The surface we are looking at is a stretch of beta strands, where tryptophan and aliphatic side chains lie beside glutamates, bordered by loops and a helix. It belongs to the [ribosomal protein bS18]-alanine N-acetyltransferase of Ruminococcus, and the binder covering it is a nanobody.

Here is the target: MLTIVKMNEENVEQAAQVAAQCLREAWSVETCRKQLTNPNDTTLVAFESDKAVGFLSCWCIAGEAEINNVCVLPDHRRKGIAKAMFDKLAELLPDAQSWVLEVRESNTAAIALYESLGFSPAGVRRNFYEDPTENAVIMVK

And here is the starting nanobody: QLQLVESGGGLVQAGGSMRLSCAASRNIFSFLVGWHRQAPGKQRELVAKILLSATDYADSVKGRFTISRDNTKNTVYLQMNSLKVEDTAVYYCAARDGKQGKEYWGQGTQVTVSS

This is the structural model for those sequences.
Amino acid sequence: MLTIVKMNEENVEQAAQVAAQCLREAWSVETCRKQLTNPNDTTLVAFESDKAVGFLSCWCIAGEAEINNVCVLPDHRRKGIAKAMFDKLAELLPDAQSWVLEVRESNTAAIALYESLGFSPAGVRRNFYEDPTENAVIMVK
Amino acid sequence: QLQLVESGGGLVQAGGSMRLSCAASRNIFSFLVGWHRQAPGKQRELVAKILLSATDYADSVKGRFTISRDNTKNTVYLQMNSLKVEDTAVYYCAARDGKQGKEYWGQGTQVTVSS
């Protein structure tokens, strides 16, 4: 059974653990805990039963939303979990007027996912990423 | 790593204007960037922040200060108008990388408003 919930004191360690498993330079537990008191933060955790399997972090200021991180554990991909997290996010942020994210230019799977969610390429930022150096595609919705 | 260097501070008379610059050593397009200040004997406080094109301000500076950015120069600005003696502080630029959760600080620039 899939449930999408906001990160909170009870699930923050599980959220950080999911992020660490699927993101190269994930938020630490300490960073996740700091976001619990950040009024601009909306971070979601996806659960299948009692297991955390997805993480989505978003900052929103004055109706502009920035997607910081999105991940789903490899064994749980292609089950619509990422889409479910984005749907829940839109529900929680009804006043968001625009959405922005950046993604490695080589990450064609993520780009395809974001396009299926209504994002479109809006620009390229040269040498935005490090380790290795790579351009970012800026995507907007 | 990211380096931030503030500039543009100095002495200004009350009622005057000043623009601070925060030059970043690399692209900070999607970072949450803020100007903070610390007056003598007081805690550091957030003054203004910008994420993409959205801005937010402390109540004490609304209508007087404007944060802006030039992504072609990797620079964030703080335009300060109608300056008051209580605006005297060291002003710091801070940038937070949302992907890694890392926070970077400049070394600060002094702003002194004389009556």

Numbering is sequential along each chain and follows no antibody scheme. All the structures and outcomes come from computation, with nothing measured at the bench. Each design makes replacements in the best nanobody so far, which I call the template, and is compared with it.

We begin in CDR1 with R26Y, which is predicted to be harmless but no help. The arginine forms a salt bridge with target E130, whereas the tyrosine finds no lasting partner. That bridge appears dispensable, and the template stays.

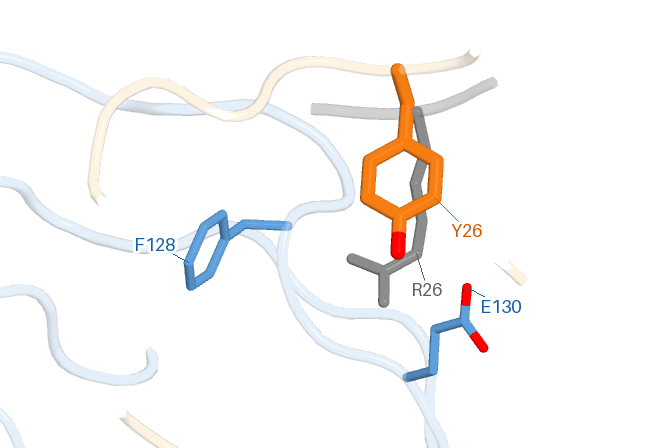
R26Y near target F128 and E130, with the old side chain gray, the new one orange and target residues blue. Dashes in these pictures mark polar contacts in a single prediction; only those that persist from model to model count as bonds in the text.

K99N, in CDR3, ranks worse. The lysine lies against target N68 and hydrogen bonds to the backbone of target N68 and E102. Asparagine may be too short to fill this site, though the variant cannot be placed reliably enough to check.

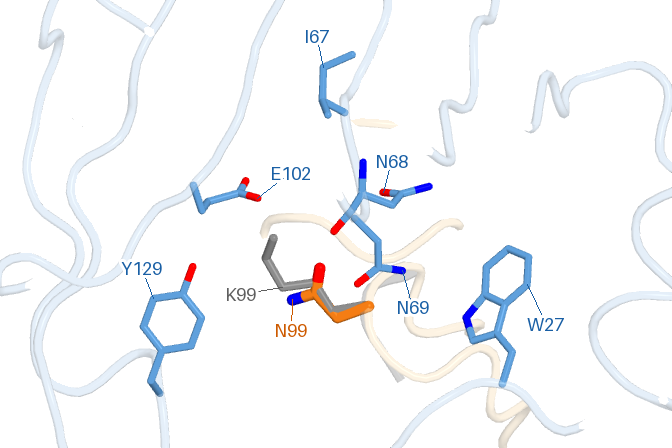
K99N with target N68, N69 and E102.

With D97Y+G98E, also in CDR3, predicted affinity decreases sharply. In the template, D97 only grazes target W59, and the G98 backbone hydrogen bonds to target W27. The variant has no dependable modelled position, and we cannot divide the blame between its replacements.

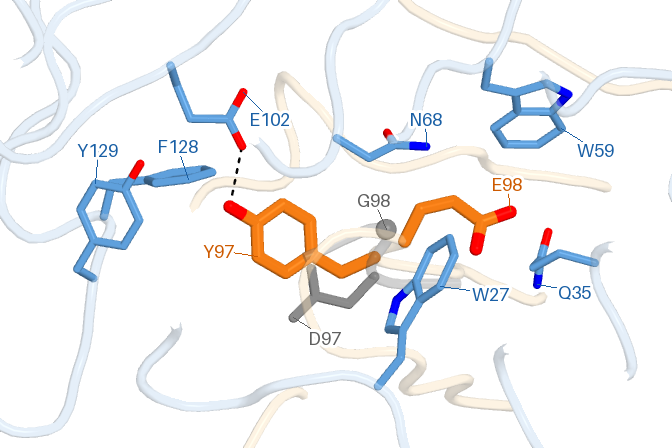
D97Y+G98E with target W27, W59 and N68.

K99Y leaves the ranking about level, so we keep lysine. Tyrosine gives up the lysine's side-chain hydrogen bonds but rests against target E25 and preserves the backbone bond to target N69. Positive charge thus seems optional here, perhaps provided the side chain is large enough to find other contacts.

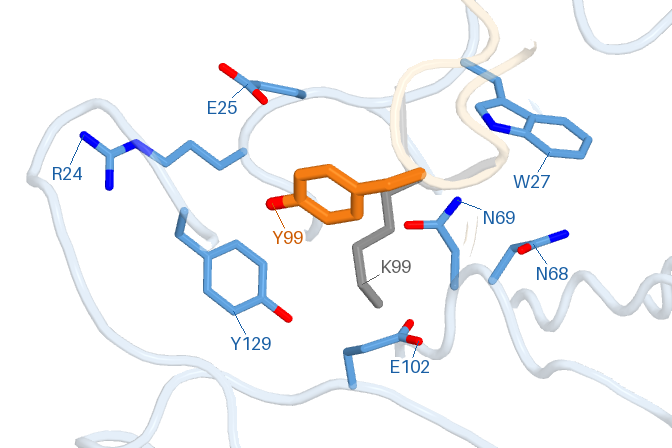
K99Y with target E25, N69 and E102.

G98R ranks far worse. Glycine bonds through its backbone to target W27, while the arginine variant yields no trustworthy arrangement. Possibly the loop sits too close to the target to accommodate a side chain.

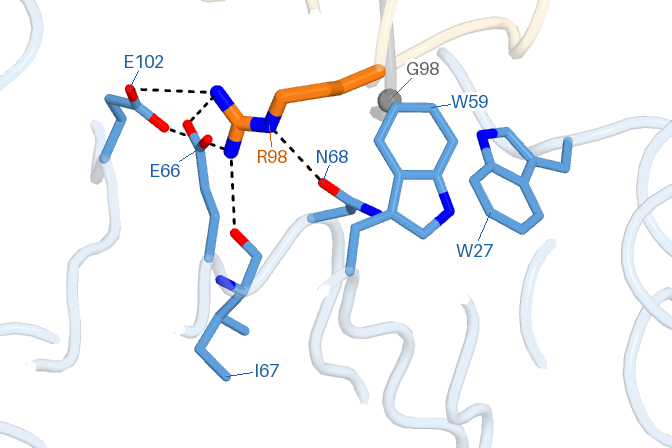
G98R with target W27, W59 and N68.

In CDR2, T55S is predicted to be helpful, and it enters the template. Serine lacks threonine's methyl group, but both merely brush target I61 and A62. Elsewhere, binder L51 gains contact with target C60, and binder S30 loses its hydrogen bond to target E102. These contacts do not explain the gain.

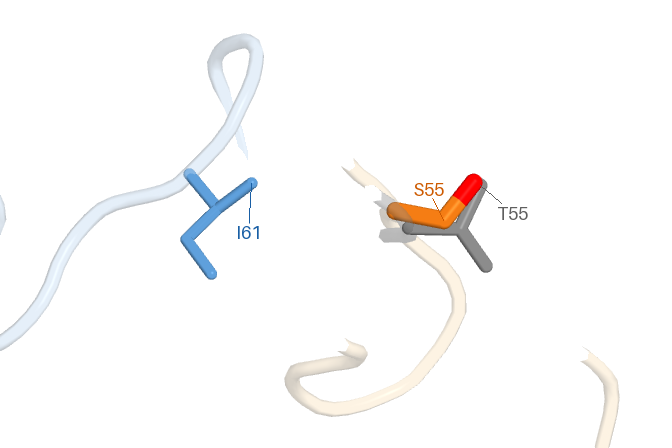
T55S beside target I61.

Predicted affinity increases with L32M, in CDR1, and we carry it forward. Leucine touches target W59, whereas methionine reaches target N40 and I61 as well. Its longer, flexible chain probably fits this largely hydrophobic patch more fully.

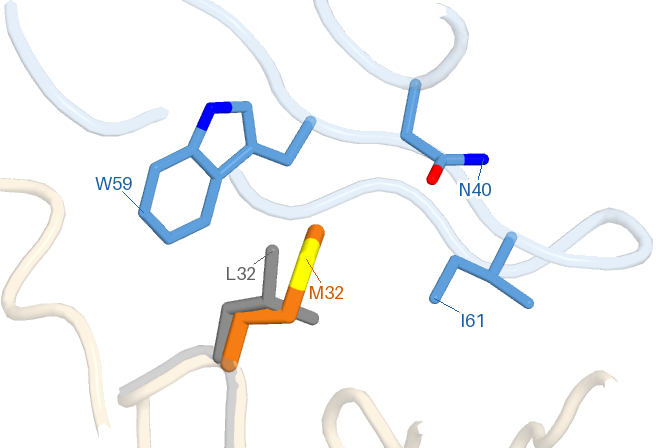
L32M with target N40, W59 and I61.

G98S is predicted to be very harmful. In this template the glycine backbone hydrogen bonds to target W27 and N69. Serine loses those bonds and sits against target W59 and N68, which suggests that even a small side chain unsettles CDR3.

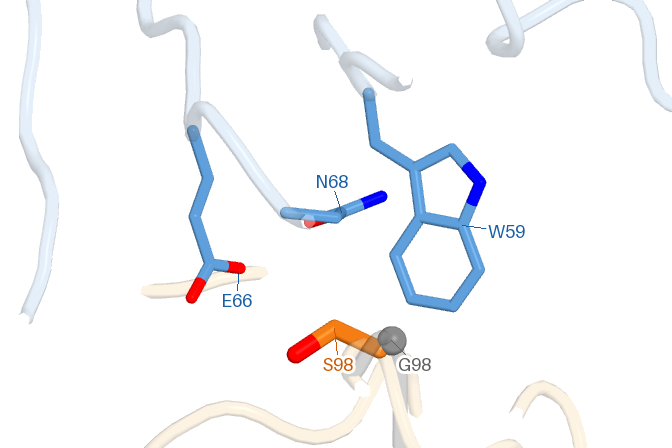
G98S with target W59, E66 and N68.

For F29N, in CDR1, predicted affinity is lower. The phenylalanine ring lies against target R125 and I138, while asparagine scarcely reaches R125. A small polar group apparently cannot stand in for that broad nonpolar surface.

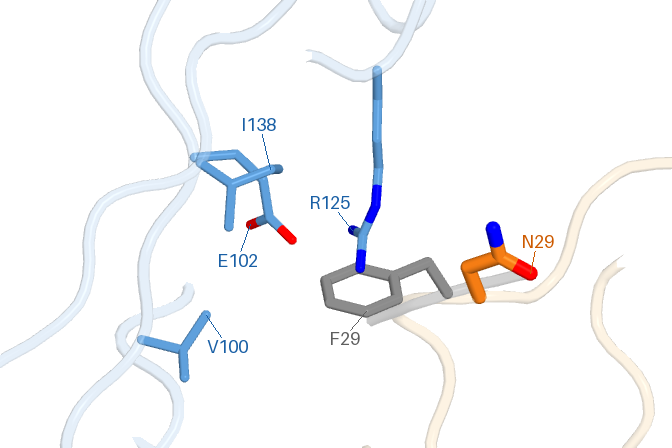
F29N with target V100, R125 and I138.

The pair N27M+I50Y, spanning CDR1 and CDR2, ranks worse. Binder N27 and I50 have only glancing contact with target R125 and I61, respectively, and neither new side chain settles on the target. Binder R96 gains contacts while binder M32 loses target N40, so the cause remains unclear.

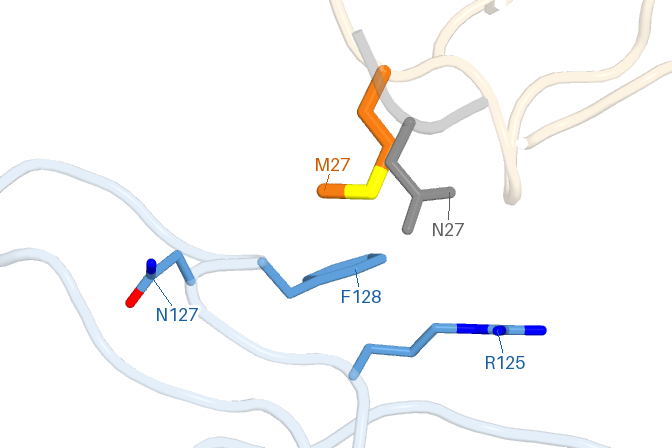
N27M with target R125, N127 and F128.

In CDR3, R96Y+Q100R ranks better and becomes the template. The arginine at 96 only skims target W59, whereas tyrosine rests against it. At 100, a hydrogen bond to target E25 becomes a salt bridge. An aromatic ring suits tryptophan and a positive charge suits glutamate, so either replacement, or both, could be responsible.

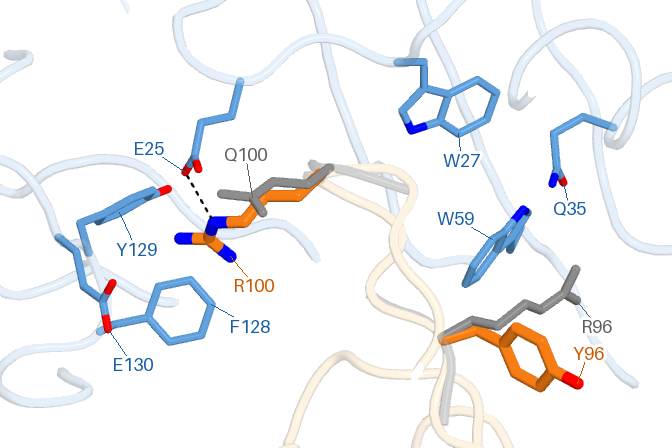
R96Y+Q100R with target E25, Q35 and W59.

Predicted affinity is much lower with L51H, in CDR2. Leucine lies across target W59, C60, I61 and E66. Histidine keeps E66 and hydrogen bonds to target E64 but leaves the others, and binder K49 loses its bond to target N40. The new polar contact seems a poor trade for hydrophobic packing.

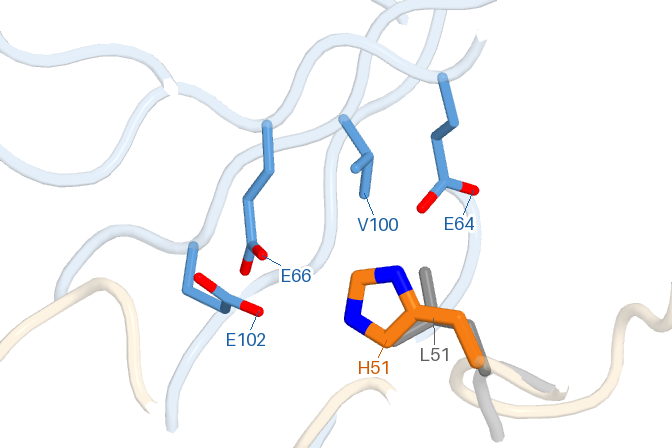
L51H with target E64 and E66, the old binder superimposed on the new pose.

M32L+L51D ranks far worse. It undoes the methionine that reaches target N40, W59 and I61, and puts a charge where leucine covers the same hydrophobic strand. Burying aspartate is plausibly costly, but the modelled placement is uncertain, and the reversal at 32 may contribute.

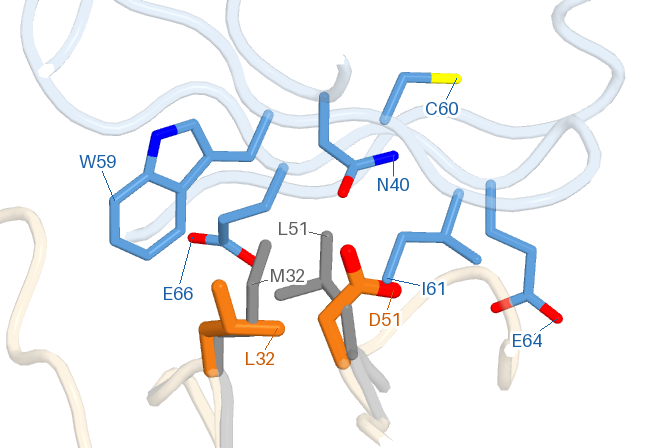
M32L+L51D with target N40, W59, I61 and E66, the variant superimposed on the earlier design's pose.

E103Y, in CDR3, is predicted to be harmful. Glutamate forms a salt bridge with K34 on the target's helix, and tyrosine makes no stable contact in its place. This charge pair appears to matter more than the one at binder position 26.

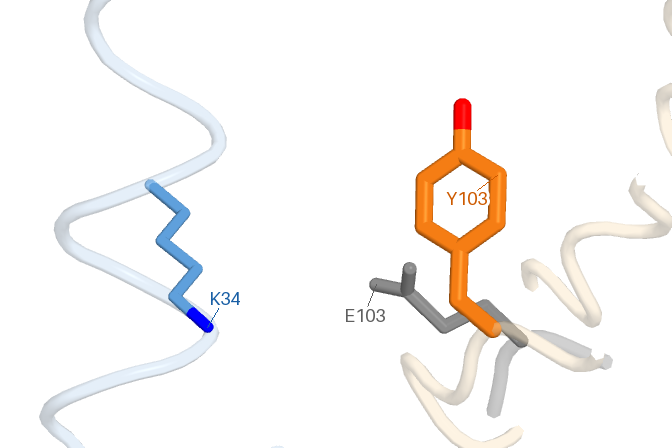
E103Y beside target K34.

With Y96F, predicted affinity is higher, and the template takes it up. The ring keeps target W59 and now also meets target T31 and Q35. Removing the hydroxyl probably lets it nestle closer to the helix.

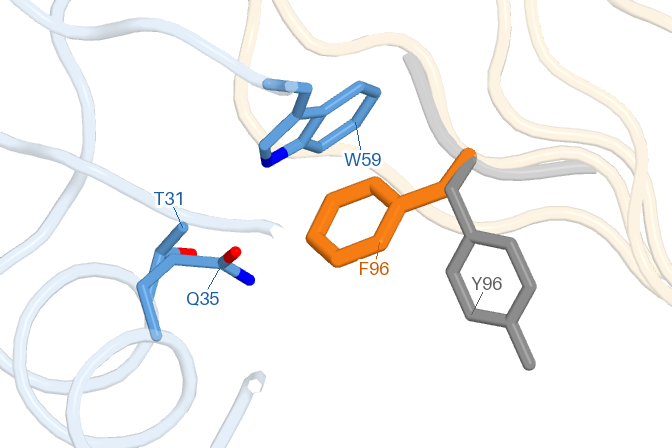
Y96F with target T31, Q35 and W59.

G98L ranks far worse. Leucine retains the backbone bond to target W27 and adds contact with target W59 and N68, while binder F29 loses target V100. Losing the W27 bond therefore cannot explain every result at 98. Tight space, or a backbone shape that favors glycine, is the likelier reason.

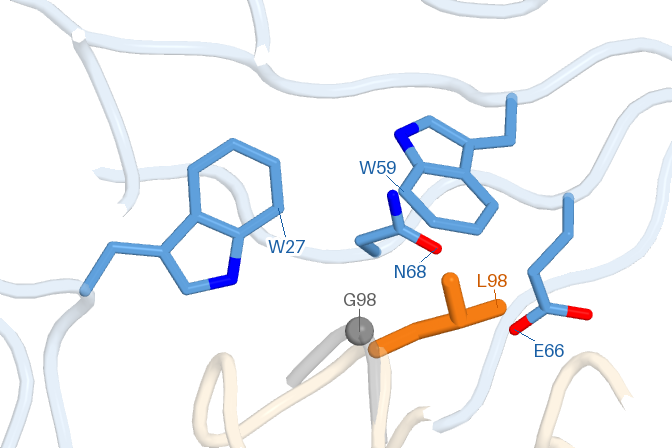
G98L with target W27, W59 and N68.

The best design overall carries L32M+T55S+R96F+Q100R. It ranks far better than the start, and its interface is predicted with confidence.

Here is its sequence: QLQLVESGGGLVQAGGSMRLSCAASRNIFSFMVGWHRQAPGKQRELVAKILLSASDYADSVKGRFTISRDNTKNTVYLQMNSLKVEDTAVYYCAAFDGKRGKEYWGQGTQVTVSS

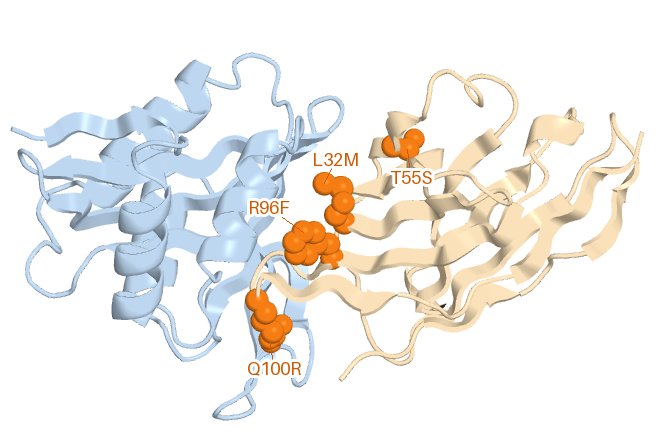
The whole final complex, with the target pale blue, the binder pale orange and side chains that differ from the start as orange spheres.

So what does this target want from a binder? The predictions favor nonpolar cover around target W59 and I61, supplied by methionine at binder position 32, leucine at 51 and phenylalanine at 96, with another phenylalanine at 29 against target V100 and I138. Around that core they favor complementary charges: glutamate at 103 for target K34 and, though never tested alone, arginine at 100 for target E25.

They also prefer serine to threonine at binder position 55, for no evident reason, and accept lysine or tyrosine at 99 more readily than asparagine. What they advise against is trading the hydrophobic side chains at 29 and 51 for polar ones, or giving up glycine at 98, where every replacement tried is predicted to be very harmful.